Side-chain changes in a minibinder for molybdenum cofactor guanylyltransferase

Target, a bacterial molybdenum cofactor guanylyltransferase: MEMNFDTEFGGAVLAGGTSTRMGSNKALIEINGEPMVSKVAGSLNRAGVMNLKIVGGDSKAFTFLGHECLADEYPGEGPLGGIITALNYFKNKGKKHVLVVACDLPNISTDLISKMVENSLKNPKSVVVPLVEGHLQWMHVLWPTGVLSTLLKSFSNGVRAPWRASKDLPLLRIEGIDPQVLFDVDRPEDLTQVL

Starting binder, 81 residues: MSEEQRELSRQAEALIAAWTALADWALERGIDLYDALMPIAQALVATLQRLEPETRRRYVERFKEWRDGFRRRKRARRARQ

This is the structural model for those sequences.
Amino acid sequence: MEMNFDTEFGGAVLAGGTSTRMGSNKALIEINGEPMVSKVAGSLNRAGVMNLKIVGGDSKAFTFLGHECLADEYPGEGPLGGIITALNYFKNKGKKHVLVVACDLPNISTDLISKMVENSLKNPKSVVVPLVEGHLQWMHVLWPTGVLSTLLKSFSNGVRAPWRASKDLPLLRIEGIDPQVLFDVDRPEDLTQVL
Amino acid sequence: MSEEQRELSRQAEALIAAWTALADWALERGIDLYDALMPIAQALVATLQRLEPETRRRYVERFKEWRDGFRRRKRARRARQ
């Protein structure tokens, strides 16, 4: 079941990593002629997430590719800063939920996103997180905007890991996920895994 | 199988052979060839994408087995340092 949810949900792709191999940003590495950030953003769009922002990274390059961007309010402070940036923006836009994903997950699927959305609607205060091979997947999470104050408090106390910032929040785990759906690209030998 | 598909298969074989040989050569010497390997990886992906799906899946699985083994060997070498 696909859902149109542009009034309830925002989406963010975190592109704030500074690892630049071959003189280029990881988010701009091409897979079959398509920048990886664009492939990830396209997957969110196909799943119905139309209010989408790229957080951090090379905003000029992303804007040239046709993407809307947010500057990371906490550059260099890890993924939690980007998550907070996205939640703050979309909460101010009246969204109740934000799907936040890393830019290096080119295989993400509409089936997984739909399952997460269904669970978030049934449990609107819960952080919805995939569980794959015994590990929670903190770089593909559907966040209720209502948890922003908790994340900010943890961040101000020096917490930088999303799992630690979330330790006292209600969690919903999504199981039964093909590990390939959340495969992350880091090195050249990883590229064939997106076929 | 068409002539185009046979040529693509030969190209895929050549790219895989070059890649794996270069990666293993560099691993034995502790050299990181990321910048040299990335264009080869992109060329291999482009070649595989043009193959018929069944043939593509066989190559992708074969390469995945090599990659998993390569990563194990790389971890083992680091542990000896």

The site centered on the target helix from Pro188 to Val194, flanked by Arg187 and Leu195, with nearby loops supplying Arg21, Met22 and Ile29 to Asn32. The binder's second helix lay against the target's Pro188, Leu191 and Thr192, and its third faced the polar Glu189, Asp190 and Gln193. All structures and outcomes here were computed, and none was checked by experiment. Each step changed the incumbent, the best binder so far, and was judged against it.

1. The prediction was that Y34W, R71K and K74R together strengthened binding. In the second helix, Trp34 covered the target's Arg21, Arg187 and Pro188, as tyrosine had. In the third, Lys71 kept the salt bridge to target Asp190, while Arg74 added one to Glu189 and lay against Arg187 despite their like charges. The broader ring or the new ion pair may have helped, but neither was tested alone. All three changes were carried forward.

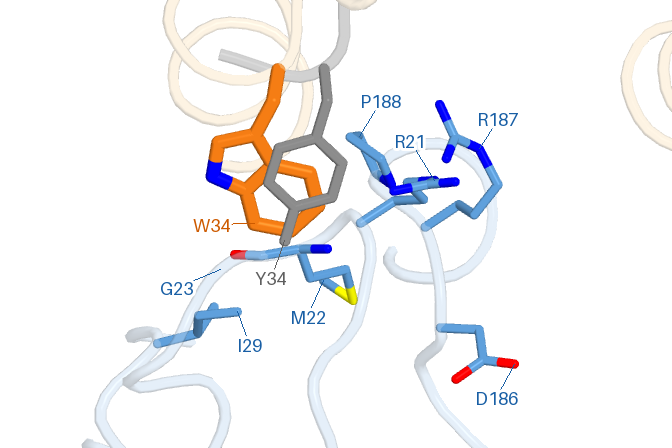
Y34W beside target Arg21, Met22, Arg187 and Pro188, with the old side chain gray, the new one orange and target residues blue. Throughout, dashed lines are the polar contacts of just the one model drawn; only those that persist from model to model count as bonds in the text.

2. The predicted effect of D32I on binding was strongly detrimental. The binder's loop residue Asp32 had only grazed the target's Arg21 and Arg187, yet with isoleucine the binder could not be placed reliably. Losing a negative charge near two arginines may have contributed, though such light contacts did not explain so large a drop.

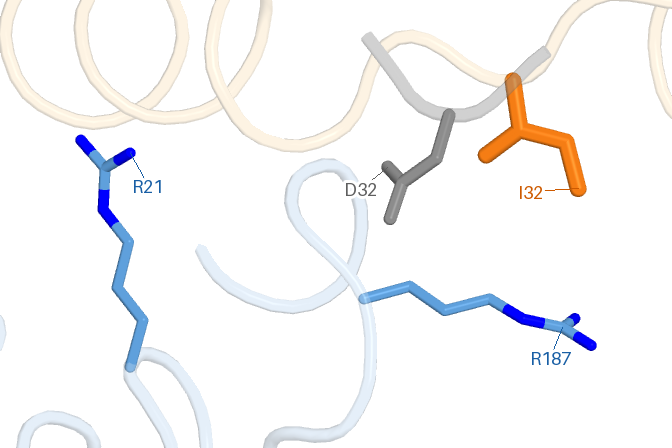
D32I near target Arg21 and Arg187.

3. The W19K variant was predicted to bind the target far worse. Trp19, in the binder's first helix, had rested on the target's Pro188, Glu189 and Thr192, and lysine left no dependable model of the complex. A flexible, charged chain was probably a poor substitute for a ring against proline, even with a glutamate nearby.

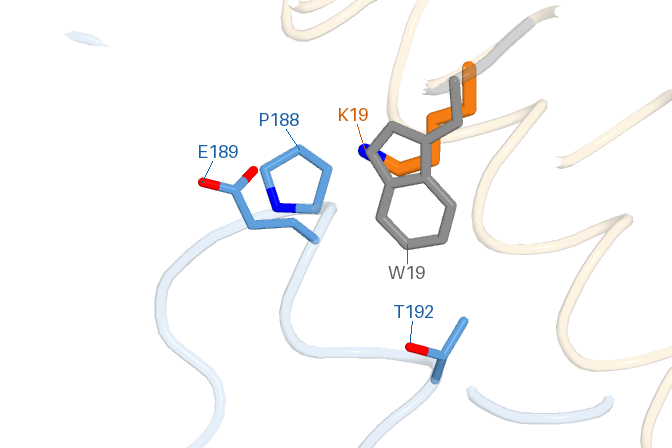
W19K near target Pro188, Glu189 and Thr192.

4. The modelling indicated that W19H greatly strengthened binding. Histidine kept only the contact with target Pro188, but elsewhere the binder's Trp66 met target Glu189 and its Arg67 regained a salt bridge to Asp190, lost in step 1. A smaller ring may have covered the proline while letting the third helix settle. This variant became the incumbent.

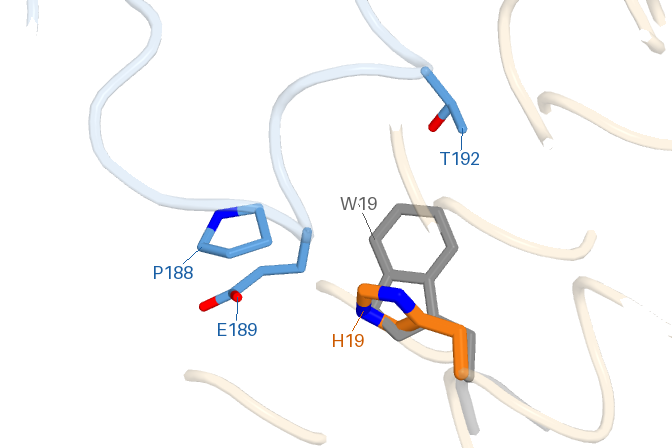
W19H near target Pro188, Glu189 and Thr192.

5. The computed effect of L44F, K64M and R67A on binding was severely unfavorable. The binder's Leu44 had touched target Thr192, Lys64 had touched Gln193, and Arg67 had paired with Asp190. No trustworthy arrangement emerged for the variant. Removal of the salt bridge and crowding by phenylalanine were both plausible causes.

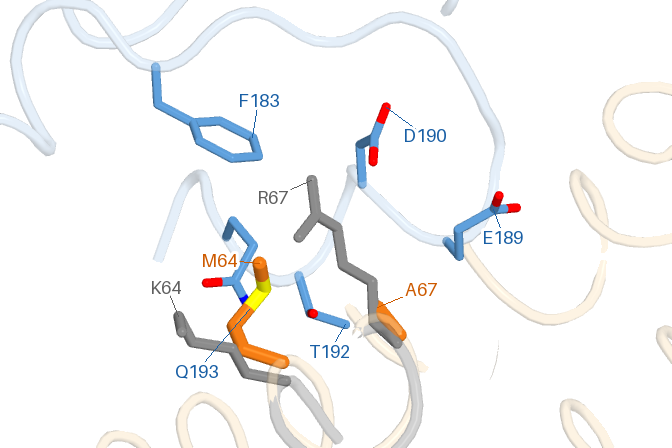
R67A and K64M, laid onto the incumbent's pose, near target Glu189, Asp190 and Gln193.

6. The variant with L37W, F63S and W66H was expected to bind much more weakly. The binder's Leu37 had sat on target Pro188, Phe63 on Glu189 and Thr192, and Trp66 on Glu189. Afterward its placement was uncertain. Adding bulk at the proline while shrinking two aromatic side chains may have spoiled the fit around the target helix.

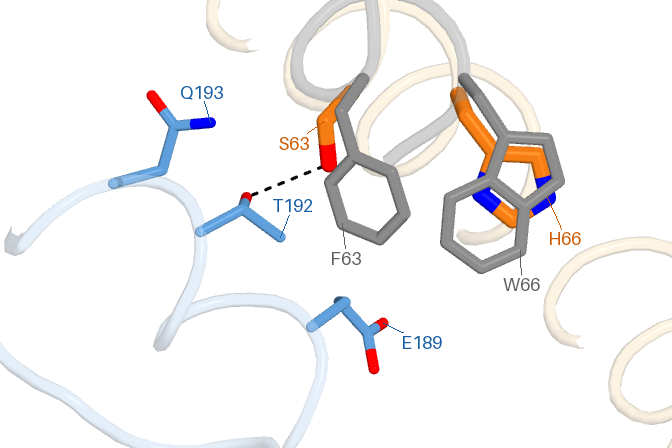
F63S and W66H near target Glu189, Thr192 and Gln193.

7. The prediction was that D32M, D35A and R67I sharply weakened binding. Met32 only brushed target Arg21, and Ala35 gave up a faint contact with Met22. Ile67 lay against the target's Glu189 and Gln193 but could not pair with Asp190, and the binder's Gln42 lost its hydrogen bond to the backbone of target Glu30. These polar losses offered a likely explanation, though no single change could be blamed.

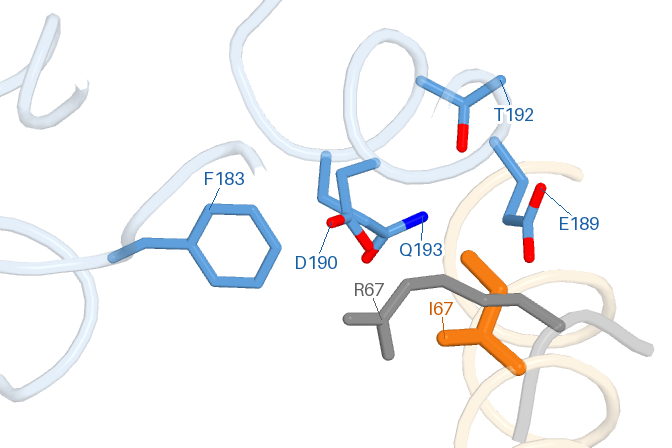
R67I near target Glu189, Asp190 and Gln193.

8. The effect of M38W, R67L and R74K on modelled binding was very harmful. The binder's Met38 had fitted among the target's Ile29, Pro188 and Leu191, and its Arg74 had leaned on Arg187. The variant found no convincing position. Tryptophan may have been too bulky for that hydrophobic patch, and Leu67 had no charge to offer target Asp190.

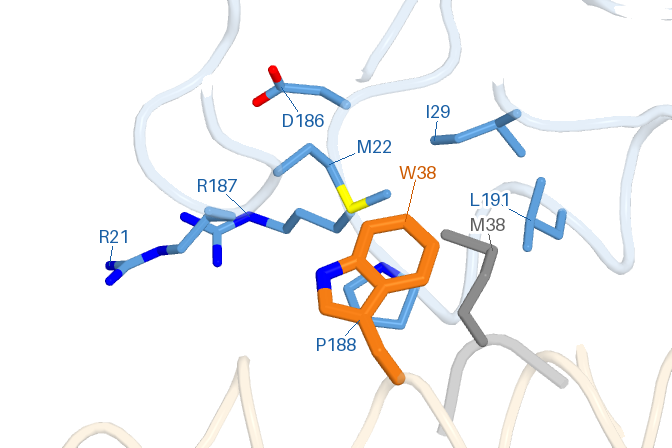
M38W near target Ile29, Pro188 and Leu191.

9. The variant with H19F, I31V and K64R was predicted to bind about as well as the incumbent. Phe19 kept target Pro188 covered and reached Glu189, which the binder's Trp66 no longer touched. Arg64 hydrogen-bonded to target Gln193 where lysine had simply rested, and binder loop position 31 made no lasting contact either way. Gains and losses apparently balanced, and the changes were not kept.

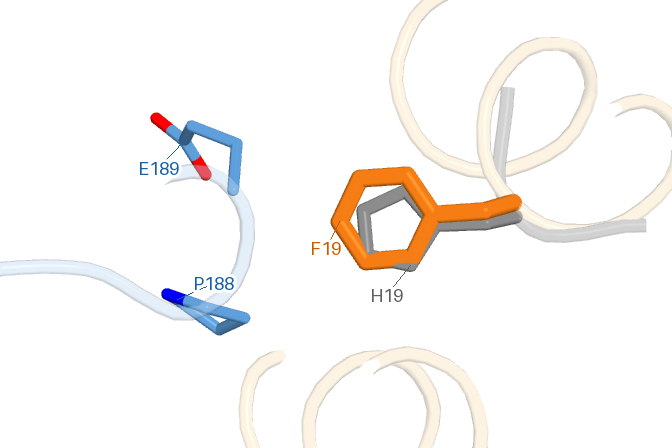
H19F near target Pro188 and Glu189.

10. The calculation suggested that L37F, M38T and Q49Y greatly weakened binding. All three lay in the second helix, where Leu37 and Met38 had shared target Pro188 and Gln49 had met Leu195. The complex could no longer be modelled with confidence. Threonine probably lacked methionine's nonpolar reach, although either new ring could also have crowded the interface.

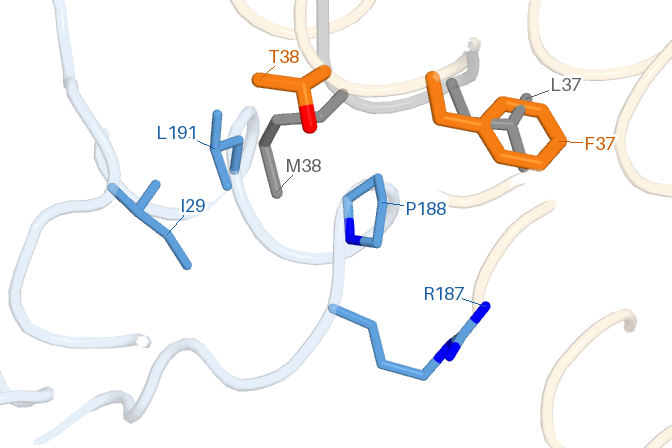
M38T and L37F, laid onto the incumbent's pose, near target Ile29, Pro188 and Leu191.

11. The predicted effect of D32W, D35M and F70N on binding was roughly neutral. Trp32 pressed on target Arg21 more fully than aspartate had, Met35 found no stable partner, and Asn70 loosened phenylalanine's contact with Glu189. Aromatic rings stack well on arginine, which might explain why tryptophan was tolerated where isoleucine was not. New hydrogen bonds, from binder His19 to target Glu189 and from binder Trp34 to the Met22 backbone, could also have compensated. The incumbent stayed.

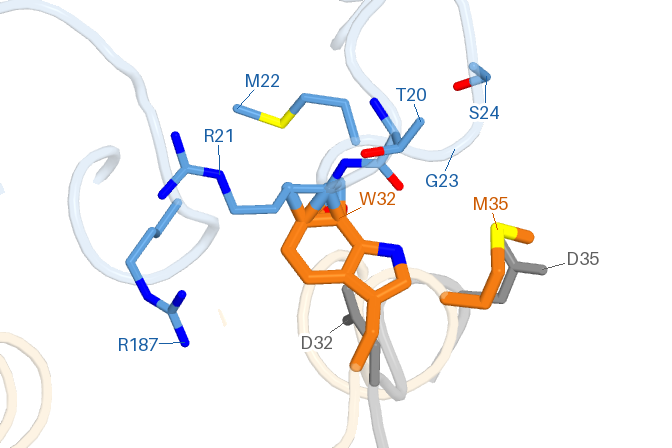
D32W and D35M near target Arg21, Met22 and Arg187.

12. The H19F variant was computed to bind about as well as the incumbent. Phenylalanine again touched the target's Glu189 as well as Pro188, while the binder's Trp66 and Arg74 lost their packing on Glu189 and Arg187. The change was not kept, but it suggested that histidine's advantage over tryptophan owed more to size than to polarity.

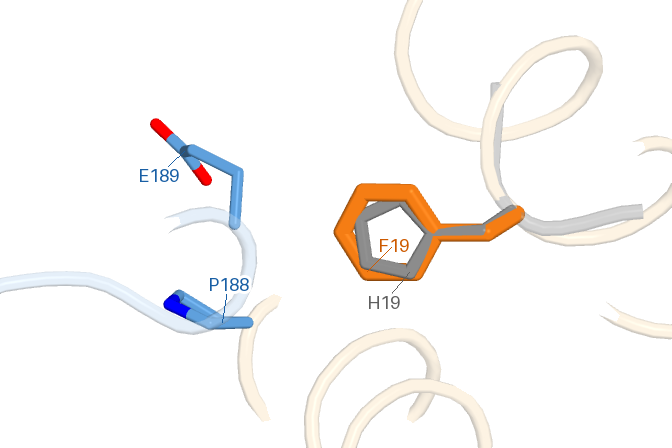
H19F beside target Pro188 and Glu189.

13. The expectation from modelling was that D32L, A46T and R74F weakened binding severely. Leu32 only skimmed target Arg187, and Thr46, like alanine, scarcely reached target Asn32. Phe74 lost most of arginine's contact with Arg187. These small shifts did not explain the size of the loss, though an aliphatic residue at binder position 32 had also accompanied the drops in steps 2 and 7.

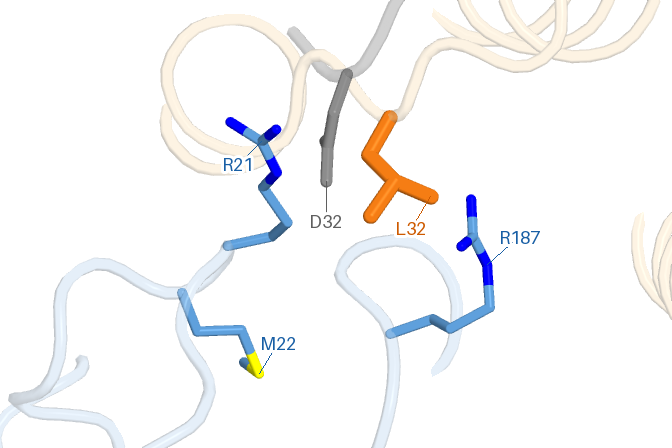
D32L near target Arg21, Met22 and Arg187.

14. The effect of A46S, K71R and A76R on predicted binding was about neutral. Ser46 stayed at the edge of target Asn32, and binder position 76 stayed clear of the interface. Arg71 lost lysine's salt bridge to target Asp190, which seemed dispensable, perhaps because the binder's Arg67 already paired with that carboxylate. The incumbent was retained.

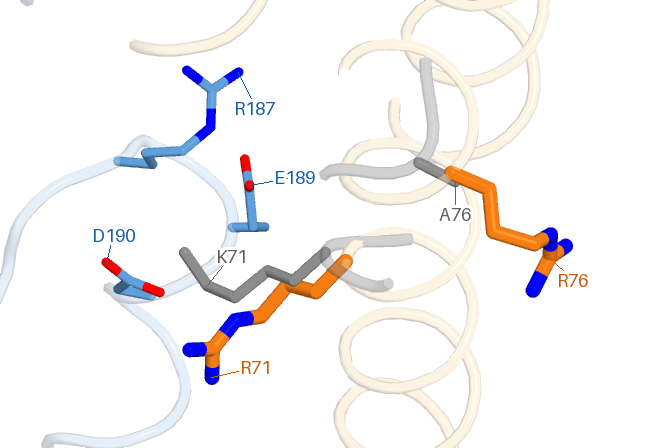
K71R and A76R, with target Arg187, Glu189 and Asp190.

15. The variant with M38A, A41S and R67K was predicted to bind far worse. The binder's Met38 and Ala41 had both touched the target's Pro188 and Leu191, and the variant had no reliable docking position. Lysine preserved the charge that had paired with target Asp190, so the likelier cause was stripping nonpolar surface from that hydrophobic patch while adding a hydroxyl.

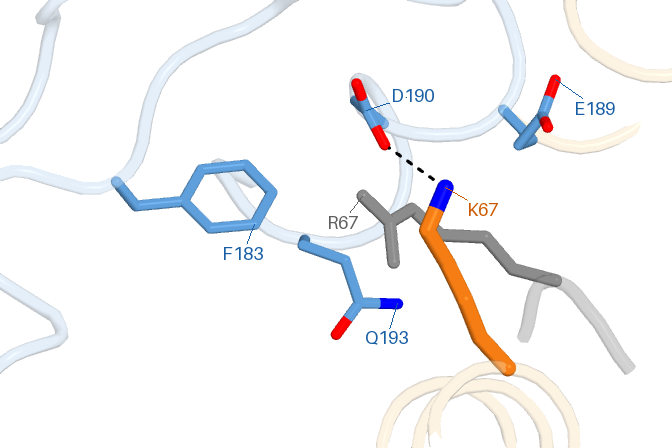
R67K near target Glu189, Asp190 and Gln193.

16. The prediction was that H19Y, T20V and R67K strengthened binding. Tyr19 kept a ring on target Pro188 and added hydrogen bonds to both the backbone and side chain of Glu189. Lys67 retained the salt bridge to target Asp190 and gained a hydrogen bond to Gln193, while binder position 20 had no persistent contact before or after. The new bonds plausibly outweighed the loss of binder Met38's contact with Leu191 and Lys71's bridge to Asp190, though the credit could not be divided. All three changes were kept.

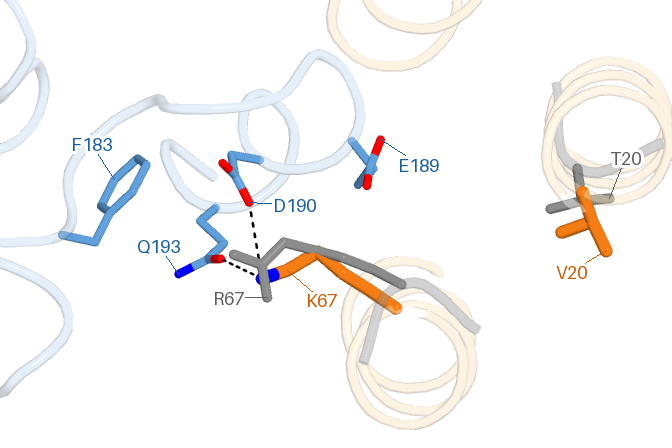
R67K and T20V, with target Glu189, Asp190 and Gln193.

The step 16 design was the best overall, with a confidently modelled interface and much better predicted binding than the start. It differed from the start by W19Y, T20V, Y34W, R67K, R71K and K74R.

Final binder: MSEEQRELSRQAEALIAAYVALADWALERGIDLWDALMPIAQALVATLQRLEPETRRRYVERFKEWKDGFKRRRRARRARQ

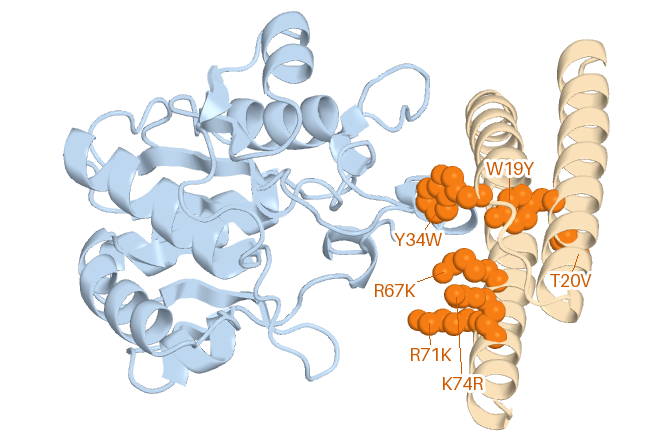
The final complex, with the target pale blue, the binder pale orange and the side chains that differ from the start as orange spheres.

The predictions favored a binder that surrounded target Pro188 with the nonpolar surfaces of Trp34, Leu37, Met38 and Ala41. The binder's Leu44, Val45, Leu48 and Val60 extended that surface toward target Thr192 and Leu195, its Phe63 and Trp66 lay on Glu189, and its Gln42 hydrogen-bonded to the Glu30 backbone. The clearest preference was at binder position 19, for a ring smaller than tryptophan: histidine, phenylalanine or, in the best design, a hydrogen-bonding tyrosine. The favored designs also had arginine or lysine at binder position 67, facing target Asp190, and aspartate at 32, near Arg21, although tryptophan was tolerated there in one combination.

The predictions argued directly against lysine at binder position 19 and isoleucine at 32. On the weaker evidence of combined changes, they also disfavored leucine or methionine at 32, an uncharged residue at 67, aromatic bulk at 37, and replacing Met38 with a much larger or shorter side chain.